Interface substitutions in a minibinder against a PTS EIIA domain

The starting design was a helical minibinder of 64 residues, modelled with its second and third helices against a PTS EIIA type-1 domain-containing protein from Lactobacillaceae. All structures and binding effects described here were predicted by computation, not measured in a laboratory.

Target sequence: MGLFSKKVELFAPVDGDLKPISEAGDELFASKAMGDGFVVIPTSNSIYSPVKGKIVSVFPTKHALTIKNGKFEYLLHLGIDTVELNGKGFDIKVSEGDSVDENTLLGTVDFDFVKKSDKKADVMLICTNLKDSQKVSLDGLDQVGHSNKIGVIN

Starting binder sequence: MKFDFRFTEEELEELDRFIDPWFVEIYRRYAEKAGSDPKYRKKARLLYKYLKRKAAVLLKKYED

Computed backbone of the complex, before any changes:
Amino acid sequence: MGLFSKKVELFAPVDGDLKPISEAGDELFASKAMGDGFVVIPTSNSIYSPVKGKIVSVFPTKHALTIKNGKFEYLLHLGIDTVELNGKGFDIKVSEGDSVDENTLLGTVDFDFVKKSDKKADVMLICTNLKDSQKVSLDGLDQVGHSNKIGVIN
Amino acid sequence: MKFDFRFTEEELEELDRFIDPWFVEIYRRYAEKAGSDPKYRKKARLLYKYLKRKAAVLLKKYED
């Protein structure tokens, strides 16, 4: 009861420049076809959990993870087209079933290598199962540090 | 009007080997709904184009 009467808080997964998902570097994500969310253009390599929740899966190529909390499910996608790197530059420290929060290090991404490979570094969080009445609301669009509270699901 | 952006079952099985099954499962869901809901028609088209692009790049790597 009390715990679930509050808005779900969202946190910056990486230091960088916070943007709405509509500014993501790929039309699939920017169109919200996969759901509402946000992007951080990273200025550091350490990836933290954007939510309090549990890891559902880690993609075999390590470029994306799925997380859940309550009924919400999230895609944390690290870069654009980064499946093509086949795990190079990605060092993920968590596994399916792990409990995580905004202070949990999920792993690292070598964003210099990502950019040298001609890939965009957009770190995207997308809530994939929002009802039509729900959205991601950001507190502002600014430079952020990892683990900063940056928004909620309304 | 008919939804034109479809993979064969064989193509979907190929995608499962190179791309995470999660994306393929989402595509199946969107494509199923696309016949009756224009919102899902657009979503399915975007995801189809995304997956086609990924498959082309990944399969070319294995052909060489």
């Amino acid at each position: 009861m009390g715990l679930f009467s509050k808005k779900v808080e969202l946190f910056a997964p990486v230091d960088g420049d916070l943007k709405p998902i509509s500014e993501a570097g790929d039309e699939l994500f920017a169109s919200k076809a996969m759901g509402d969310g946000f992007v951080v253009i990273p200025t550091s390599n350490s990836i933290y959990s954007p939510v309090k929740g549990k890891i559902v899966s880690v993609f075999p190529t390590k470029h994306a993870l799925t997380i859940k909390n309550g009924k919400f499910e999230y895609l944390l996608h690290l870069g654009i087209d980064t499946v093509e790197l086949n795990g190079k530059g990605f060092d993920i420290k968590v596994s399916e079933g792990d409990s995580v929060d905004e202070n949990t290090l999920l792993g690292t991404v070598d964003f210099d290598f990502v950019k040298k490979s001609d890939k965009k570094a957009d770190v995207m969080l997308i809530c994939t199962n929002l009802k039509d009445s729900q959205k991601v609301s950001l507190d502002g669009l600014d430079q952020v540090g990892h683990s900063n509270k940056i928004g909620v699901i309304n | 009007m008919k939804f034109d952006f479809r993979f064969t079952e064989e193509e979907l099985e190929e995608l499962d080997r190179f791309i995470d099954p999660w994306f393929v499962e989402i595509y199946r869901r969107y494509a199923e709904k696309a016949g009756s809901d224009p919102k899902y028609r657009k979503k399915a088209r975007l995801l189809y184009k995304y997956l086609k692009r990924k498959a082309a790049v990944l399969l070319k790597k294995y052909e060489d």

Binder Trp22 and Phe23, in helix 2, covered target Met34 and Phe59. In helix 3, binder Leu47 and Tyr50 met target Leu28, while binder Arg53 and Lys54 faced acidic side chains. Each mutant was made from and compared with the incumbent, the best design so far.

D20E+L47A+Y50Q+K54E probably left the binder holding the target far less tightly, according to the prediction. No reliable complex emerged. Shortening binder Leu47 and replacing the Tyr50 ring may have uncovered target Leu28, although the simultaneous substitutions could not be separated.

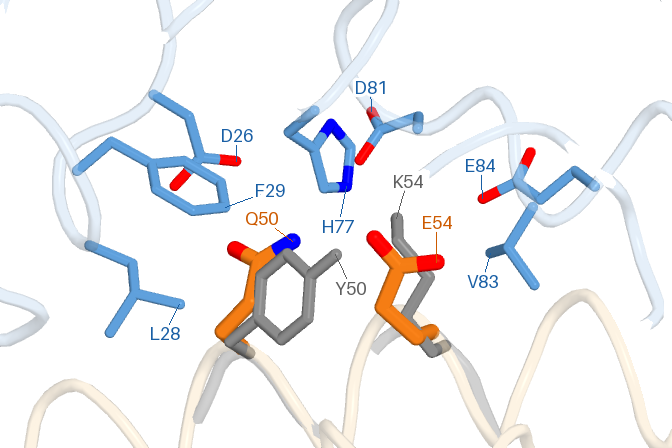
K54E and Y50Q overlaid on the earlier pose, with old side chains gray, new ones orange, and target residues including Leu28, Asp81 and Glu84 blue. Dashes in these pictures mark polar contacts in a single prediction; the description keeps to bonds found in a majority of the models.

When D20Y+K43R+Y50E+K61L was introduced, the predicted complex was far weaker, and its geometry was uncertain. Binder Tyr50 had rested against target Asp26 and Leu28, where a glutamate would plausibly repel the first and cover the second poorly.

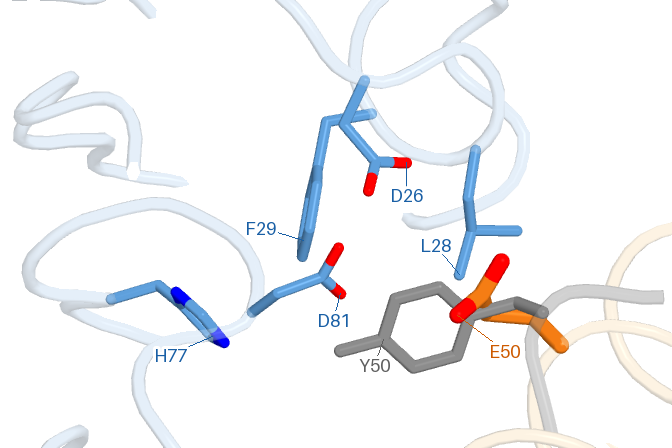
Y50E beside target Asp26, Leu28, Phe29 and His77.

With D20H+Y30F+Y50S+K54Y, the complex was expected to be less stable. The binder shifted, and its small Ser50 only grazed target Leu28. Binder Tyr54 lay against target Phe59, His63 and Val83 but lacked the lysine's salt bridges to target Asp81 and Glu84. The new packing apparently did not offset the losses.

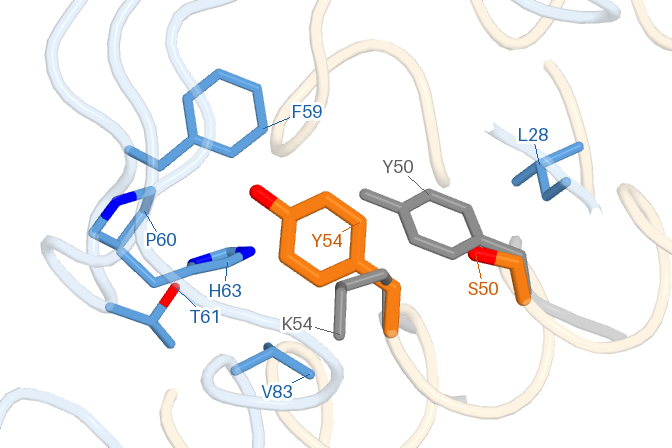
K54Y and Y50S near target Leu28, Phe59, His63 and Val83, with the old binder overlaid on the new pose.

The computed effect of D20T+Y30E+K39H+K43R was strongly unfavorable for binding. Binder Tyr30 had hydrogen-bonded to the backbone of target Ala33, and binder Lys39 had paired with target Asp132. Either link may have failed, but the mutant could not be placed reliably enough to tell.

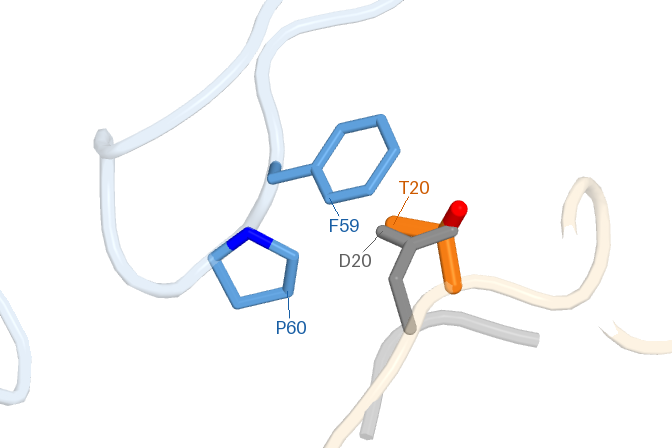
D20T beside target Phe59 and Pro60.

Introduced into this binder, F23A+Y30R+L46V+V57I was a large predicted setback, with no dependable binding mode. Alanine could hardly fill the space binder Phe23 had occupied against target Met34 and Phe59, and arginine may have been a poor replacement for binder Tyr30.

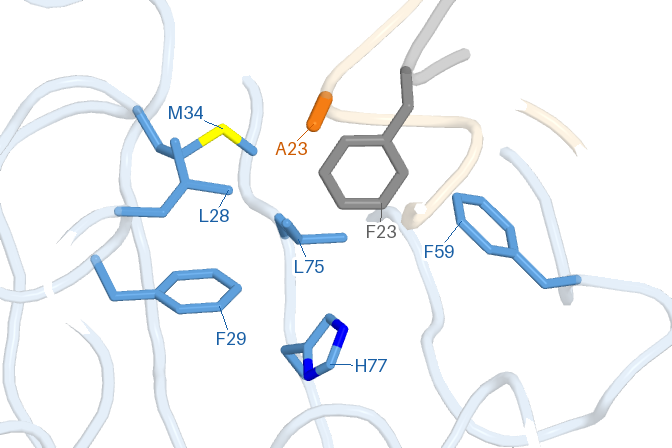
F23A among target Met34, Phe59 and Leu75.

Per the model, binding moved downward after F3L+K54E. Binder position 3 made no lasting target contact before or after. Binder Glu54 exchanged the lysine's salt bridges for a hydrogen bond to target His63, and in the shifted pose binder Trp22 left target Met34, Phe59 and Leu75. That lost burial may have contributed to the decline.

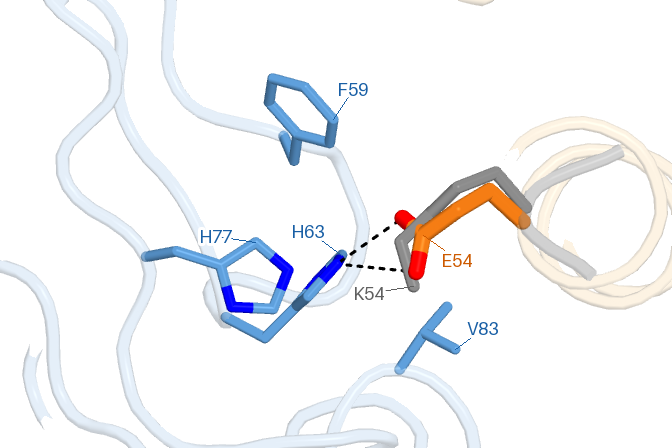
K54E near target Phe59, His63 and Val83, with the old binder overlaid on the new pose.

D20V+L47F was predicted to leave the binder much more loosely bound, and gave no trustworthy pose. Binder Asp20 had touched target Phe59, and binder Leu47 had fitted against target Leu28 and Met34. These contacts did not reveal which substitution was responsible.

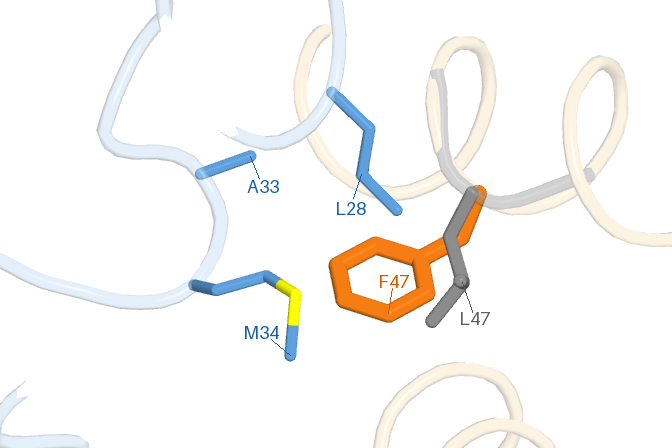
L47F beside target Leu28, Ala33 and Met34.

When D20G+P21A+F23I+Y30R was introduced, the modelled complex was much weaker and had no settled arrangement. The substitutions altered the entry to binder helix 2 together with side chains that had met target Phe59, Met34 and Ala33, so the cause remained unresolved.

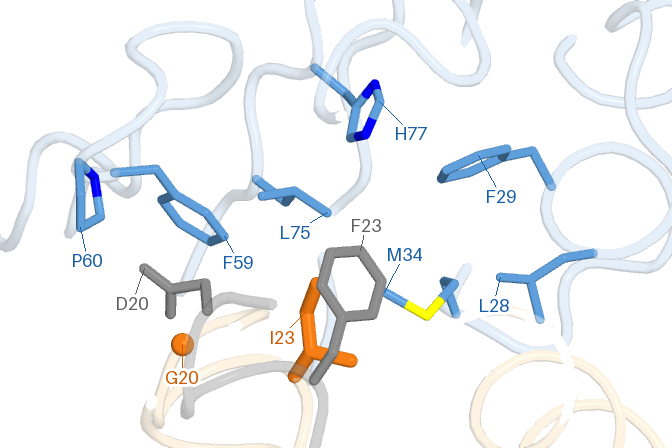
F23I and D20G near target Met34, Phe59, Pro60 and Leu75.

Once the binder acquired D20R+K43V, the complex was expected to be far less stable. No credible pose was found. Arginine may have been awkward beside target Phe59, or valine too short to reach target Ala33 as binder Lys43 had. The starting design remained the incumbent.

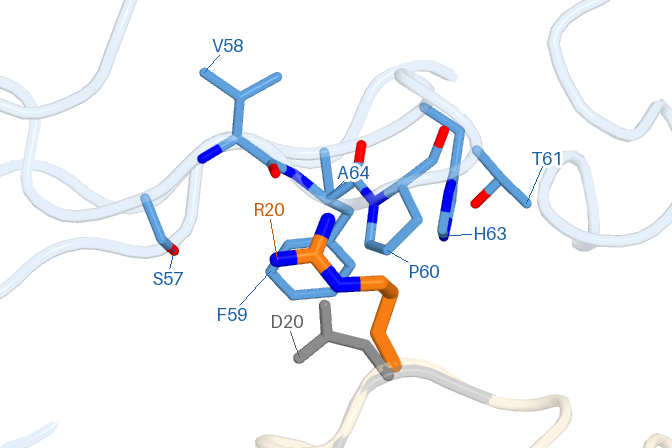
D20R overlaid on the earlier pose, near target Ser57, Phe59 and His63.

For W22I+R53K+K54E+K61N, the predicted effect on binding was favorable, and this mutant became the incumbent. The binder shifted, and its Ile22 only brushed target Glu73 and Thr128, whereas the tryptophan had packed broadly. Binder Lys53 formed salt bridges with target Asp81 and Glu84, in place of the arginine's with target Asp26 and Asp81. Binder Glu54 hydrogen-bonded to target His63, and binder position 61 moved its hydrogen bond from the backbone of target Glu84 to target Asn86. Since K54E had also appeared in weaker mutants, its value probably depended on its companions. A smaller residue at binder position 22 may have eased the shift, while binder Lys53 took over the acidic partners that Lys54 had held.

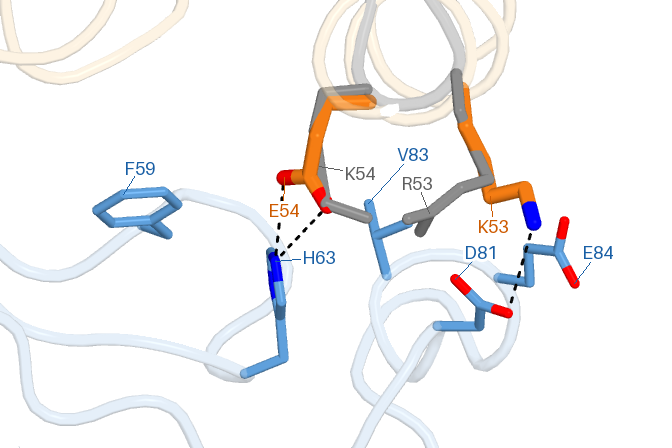
K54E and R53K near target His63, Asp81 and Glu84, with the old binder overlaid on the new pose.

Introduced into the new incumbent, F23I+K53R was neutral for predicted binding and was not kept. Binder Ile23 retained target Met34 and Leu75 while giving up target Phe59, and binder Arg53 preserved the salt bridges to target Asp81 and Glu84. Hydrophobicity at the first site and positive charge at the second appeared sufficient.

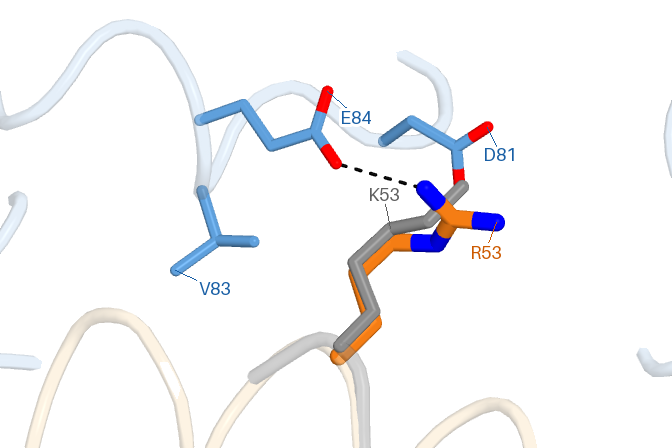
K53R beside target Asp81, Val83 and Glu84.

Modelled binding fell sharply after I26S+L46H+V57F+L58V, and the binder could not be positioned reliably. Its Ile26 had contacted target Met34, and its Leu46 target Glu27 and Leu28, so polar replacements may have weakened that packing. The size changes at binder positions 57 and 58 could also have disturbed the fit at target Val83 and Pro60.

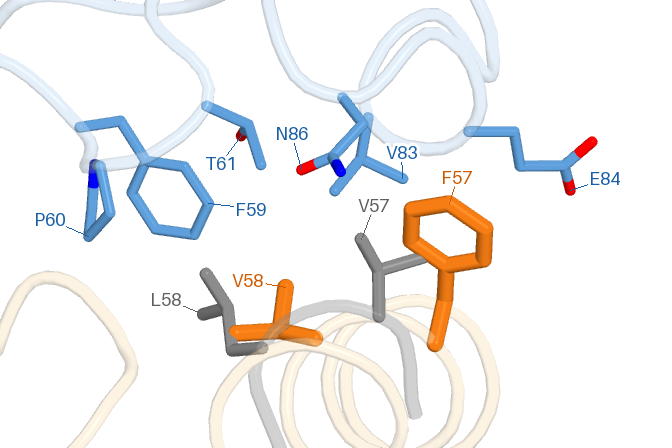
V57F and L58V near target Pro60, Val83, Glu84 and Asn86.

D20L+L47M+Y50V+V57M probably left binding far looser, by the model's estimate, and yielded no convincing complex. In the incumbent, binder Asp20 hydrogen-bonded to target Ser57 and Thr66, while binder Tyr50 lay against target Leu28 and Phe29 and hydrogen-bonded to target His77. Neither replacement side chain could form such bonds, and valine also lacked the ring's reach, a plausible source of the loss.

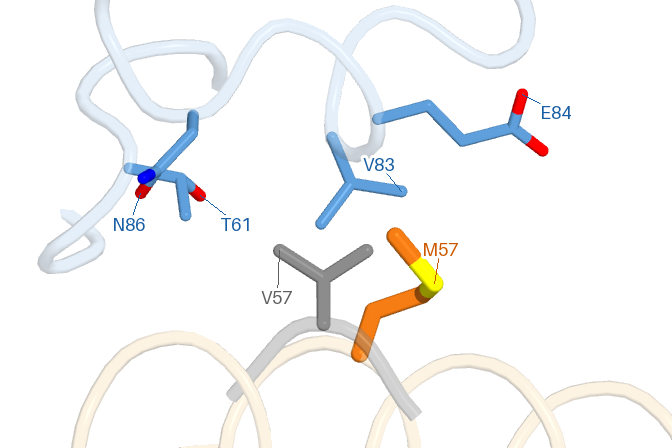
V57M beside target Thr61, Val83, Glu84 and Asn86.

When L47F+L58I was introduced, the predicted complex was about as tight as before, and the incumbent stood. Binder Phe47 kept target Met34 but lost target Leu28, whereas binder Ile58 reached target Phe59 and Val83 as well as Pro60. Gains and losses may have cancelled.

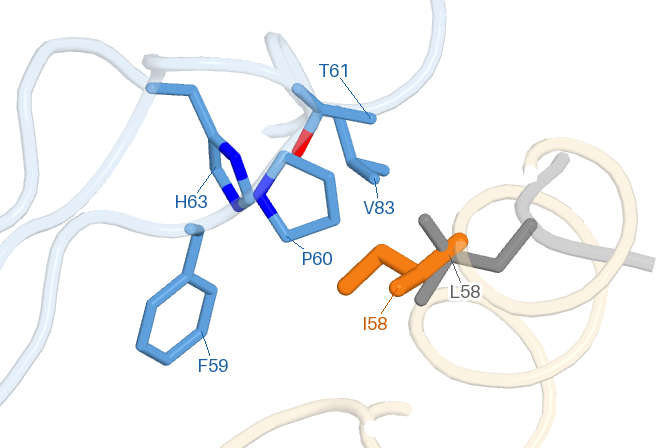
L58I among target Phe59, Pro60 and Val83.

With E54Q+N61L, the complex was expected to be about as stable, and neither substitution was retained. Binder Gln54 preserved the hydrogen bond to target His63, suggesting that this site needed a polar partner more than a negative charge. Binder Leu61 lost the asparagine's hydrogen bond to target Asn86 at little apparent cost.

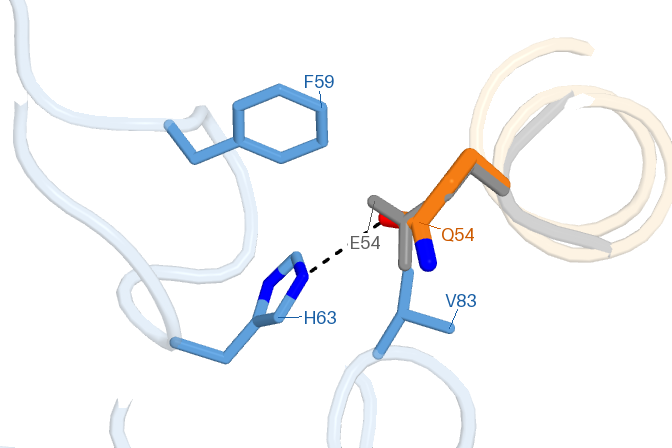
E54Q beside target Phe59, His63 and Val83.

The computed effect of I26A+E54Q on binding was neutral, leaving the incumbent in place. Binder Ala26 still touched target Met34. Binder Gln54 stayed against target Val83, this time without bonding to target His63, so even that hydrogen bond seemed dispensable.

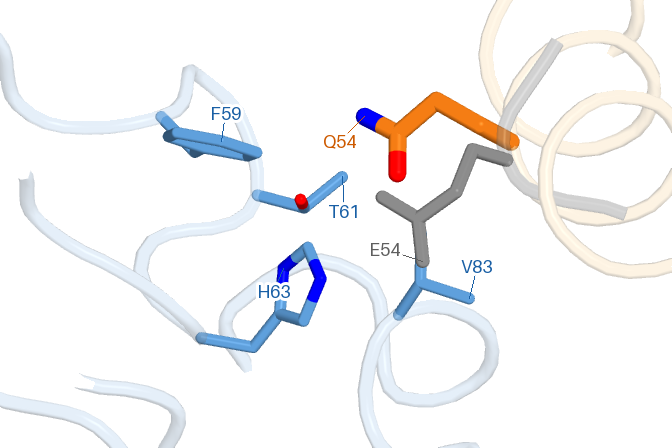
E54Q near target Phe59, Thr61, His63 and Val83.

Introduced into the incumbent, D20G+F23I was a large improvement in predicted binding and was carried forward. Binder Gly20 gave up the aspartate's hydrogen bonds to target Ser57 and Thr66, but the backbone of binder Ile19 now bonded to that serine. Binder Phe18 gained contact with target Pro60 and binder Ile22 with target Glu73, while binder Ile23 held target Met34 and Leu75. Because F23I had been neutral alongside K53R, a reasonable inference was that the small, flexible glycine let the neighboring backbone settle closer, although no mutant isolated it. The same pair had fared badly in the starting design with P21A+Y30R, so its benefit appeared to depend on context.

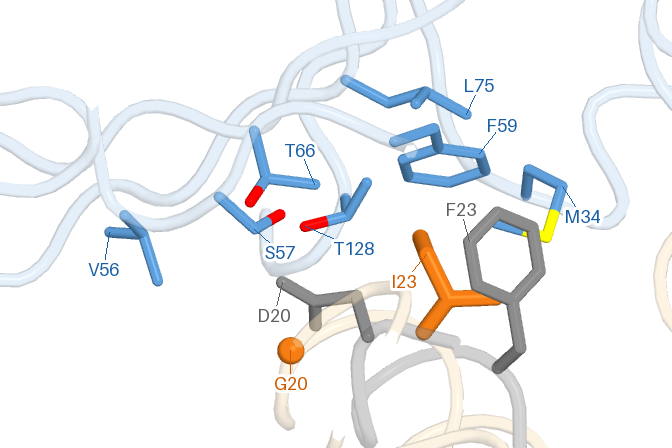
F23I and D20G near target Met34, Ser57, Phe59, Thr66 and Leu75.

This mutant was the best design overall. It differed from the start by D20G+W22I+F23I+R53K+K54E+K61N and was predicted to bind far better, with a confidently modelled interface.

Final binder sequence: MKFDFRFTEEELEELDRFIGPIIVEIYRRYAEKAGSDPKYRKKARLLYKYLKKEAAVLLKNYED

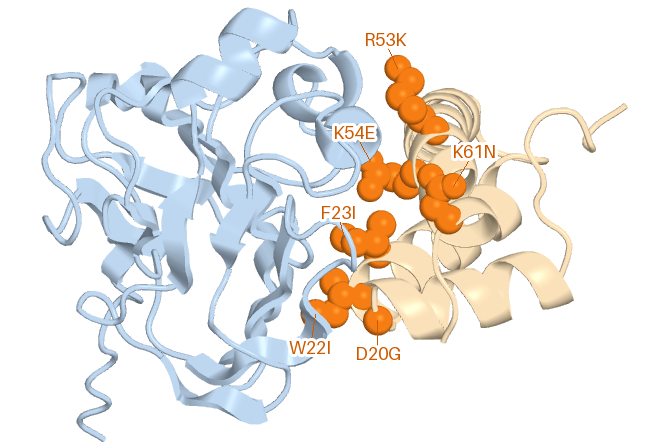
The final complex, with the target pale blue, the binder pale orange, and side chains differing from the start as orange spheres.

Taken together, the predictions favored a hydrophobic center, with binder Ile23, Leu46 and Leu47 covering the patch formed by target Leu28, Met34 and Leu75. Beside it they favored tyrosines at binder positions 30 and 50, hydrogen-bonded to the target's Ala33 backbone and His77 respectively. Along helix 3, the preferred pattern was a positive residue at binder position 53 facing target Asp81, glutamate or glutamine at 54 near target His63, and aliphatic residues at 57 and 58 against the target's Val83 and Pro60 surface. At the entry to helix 2, it was glycine at binder position 20 with isoleucines at 22 and 23, where the nearby backbone met target Ser57.

Binder positions 26 and 61 tolerated alanine and leucine respectively. By contrast, every mutant that replaced binder Tyr30, Lys43 or Tyr50, or changed Asp20 to anything but glycine, was predicted to bind worse, though always in company with other substitutions. With that caveat, the predictions favored avoiding those changes, along with alanine at binder position 23 and polar residues at 26 and 46.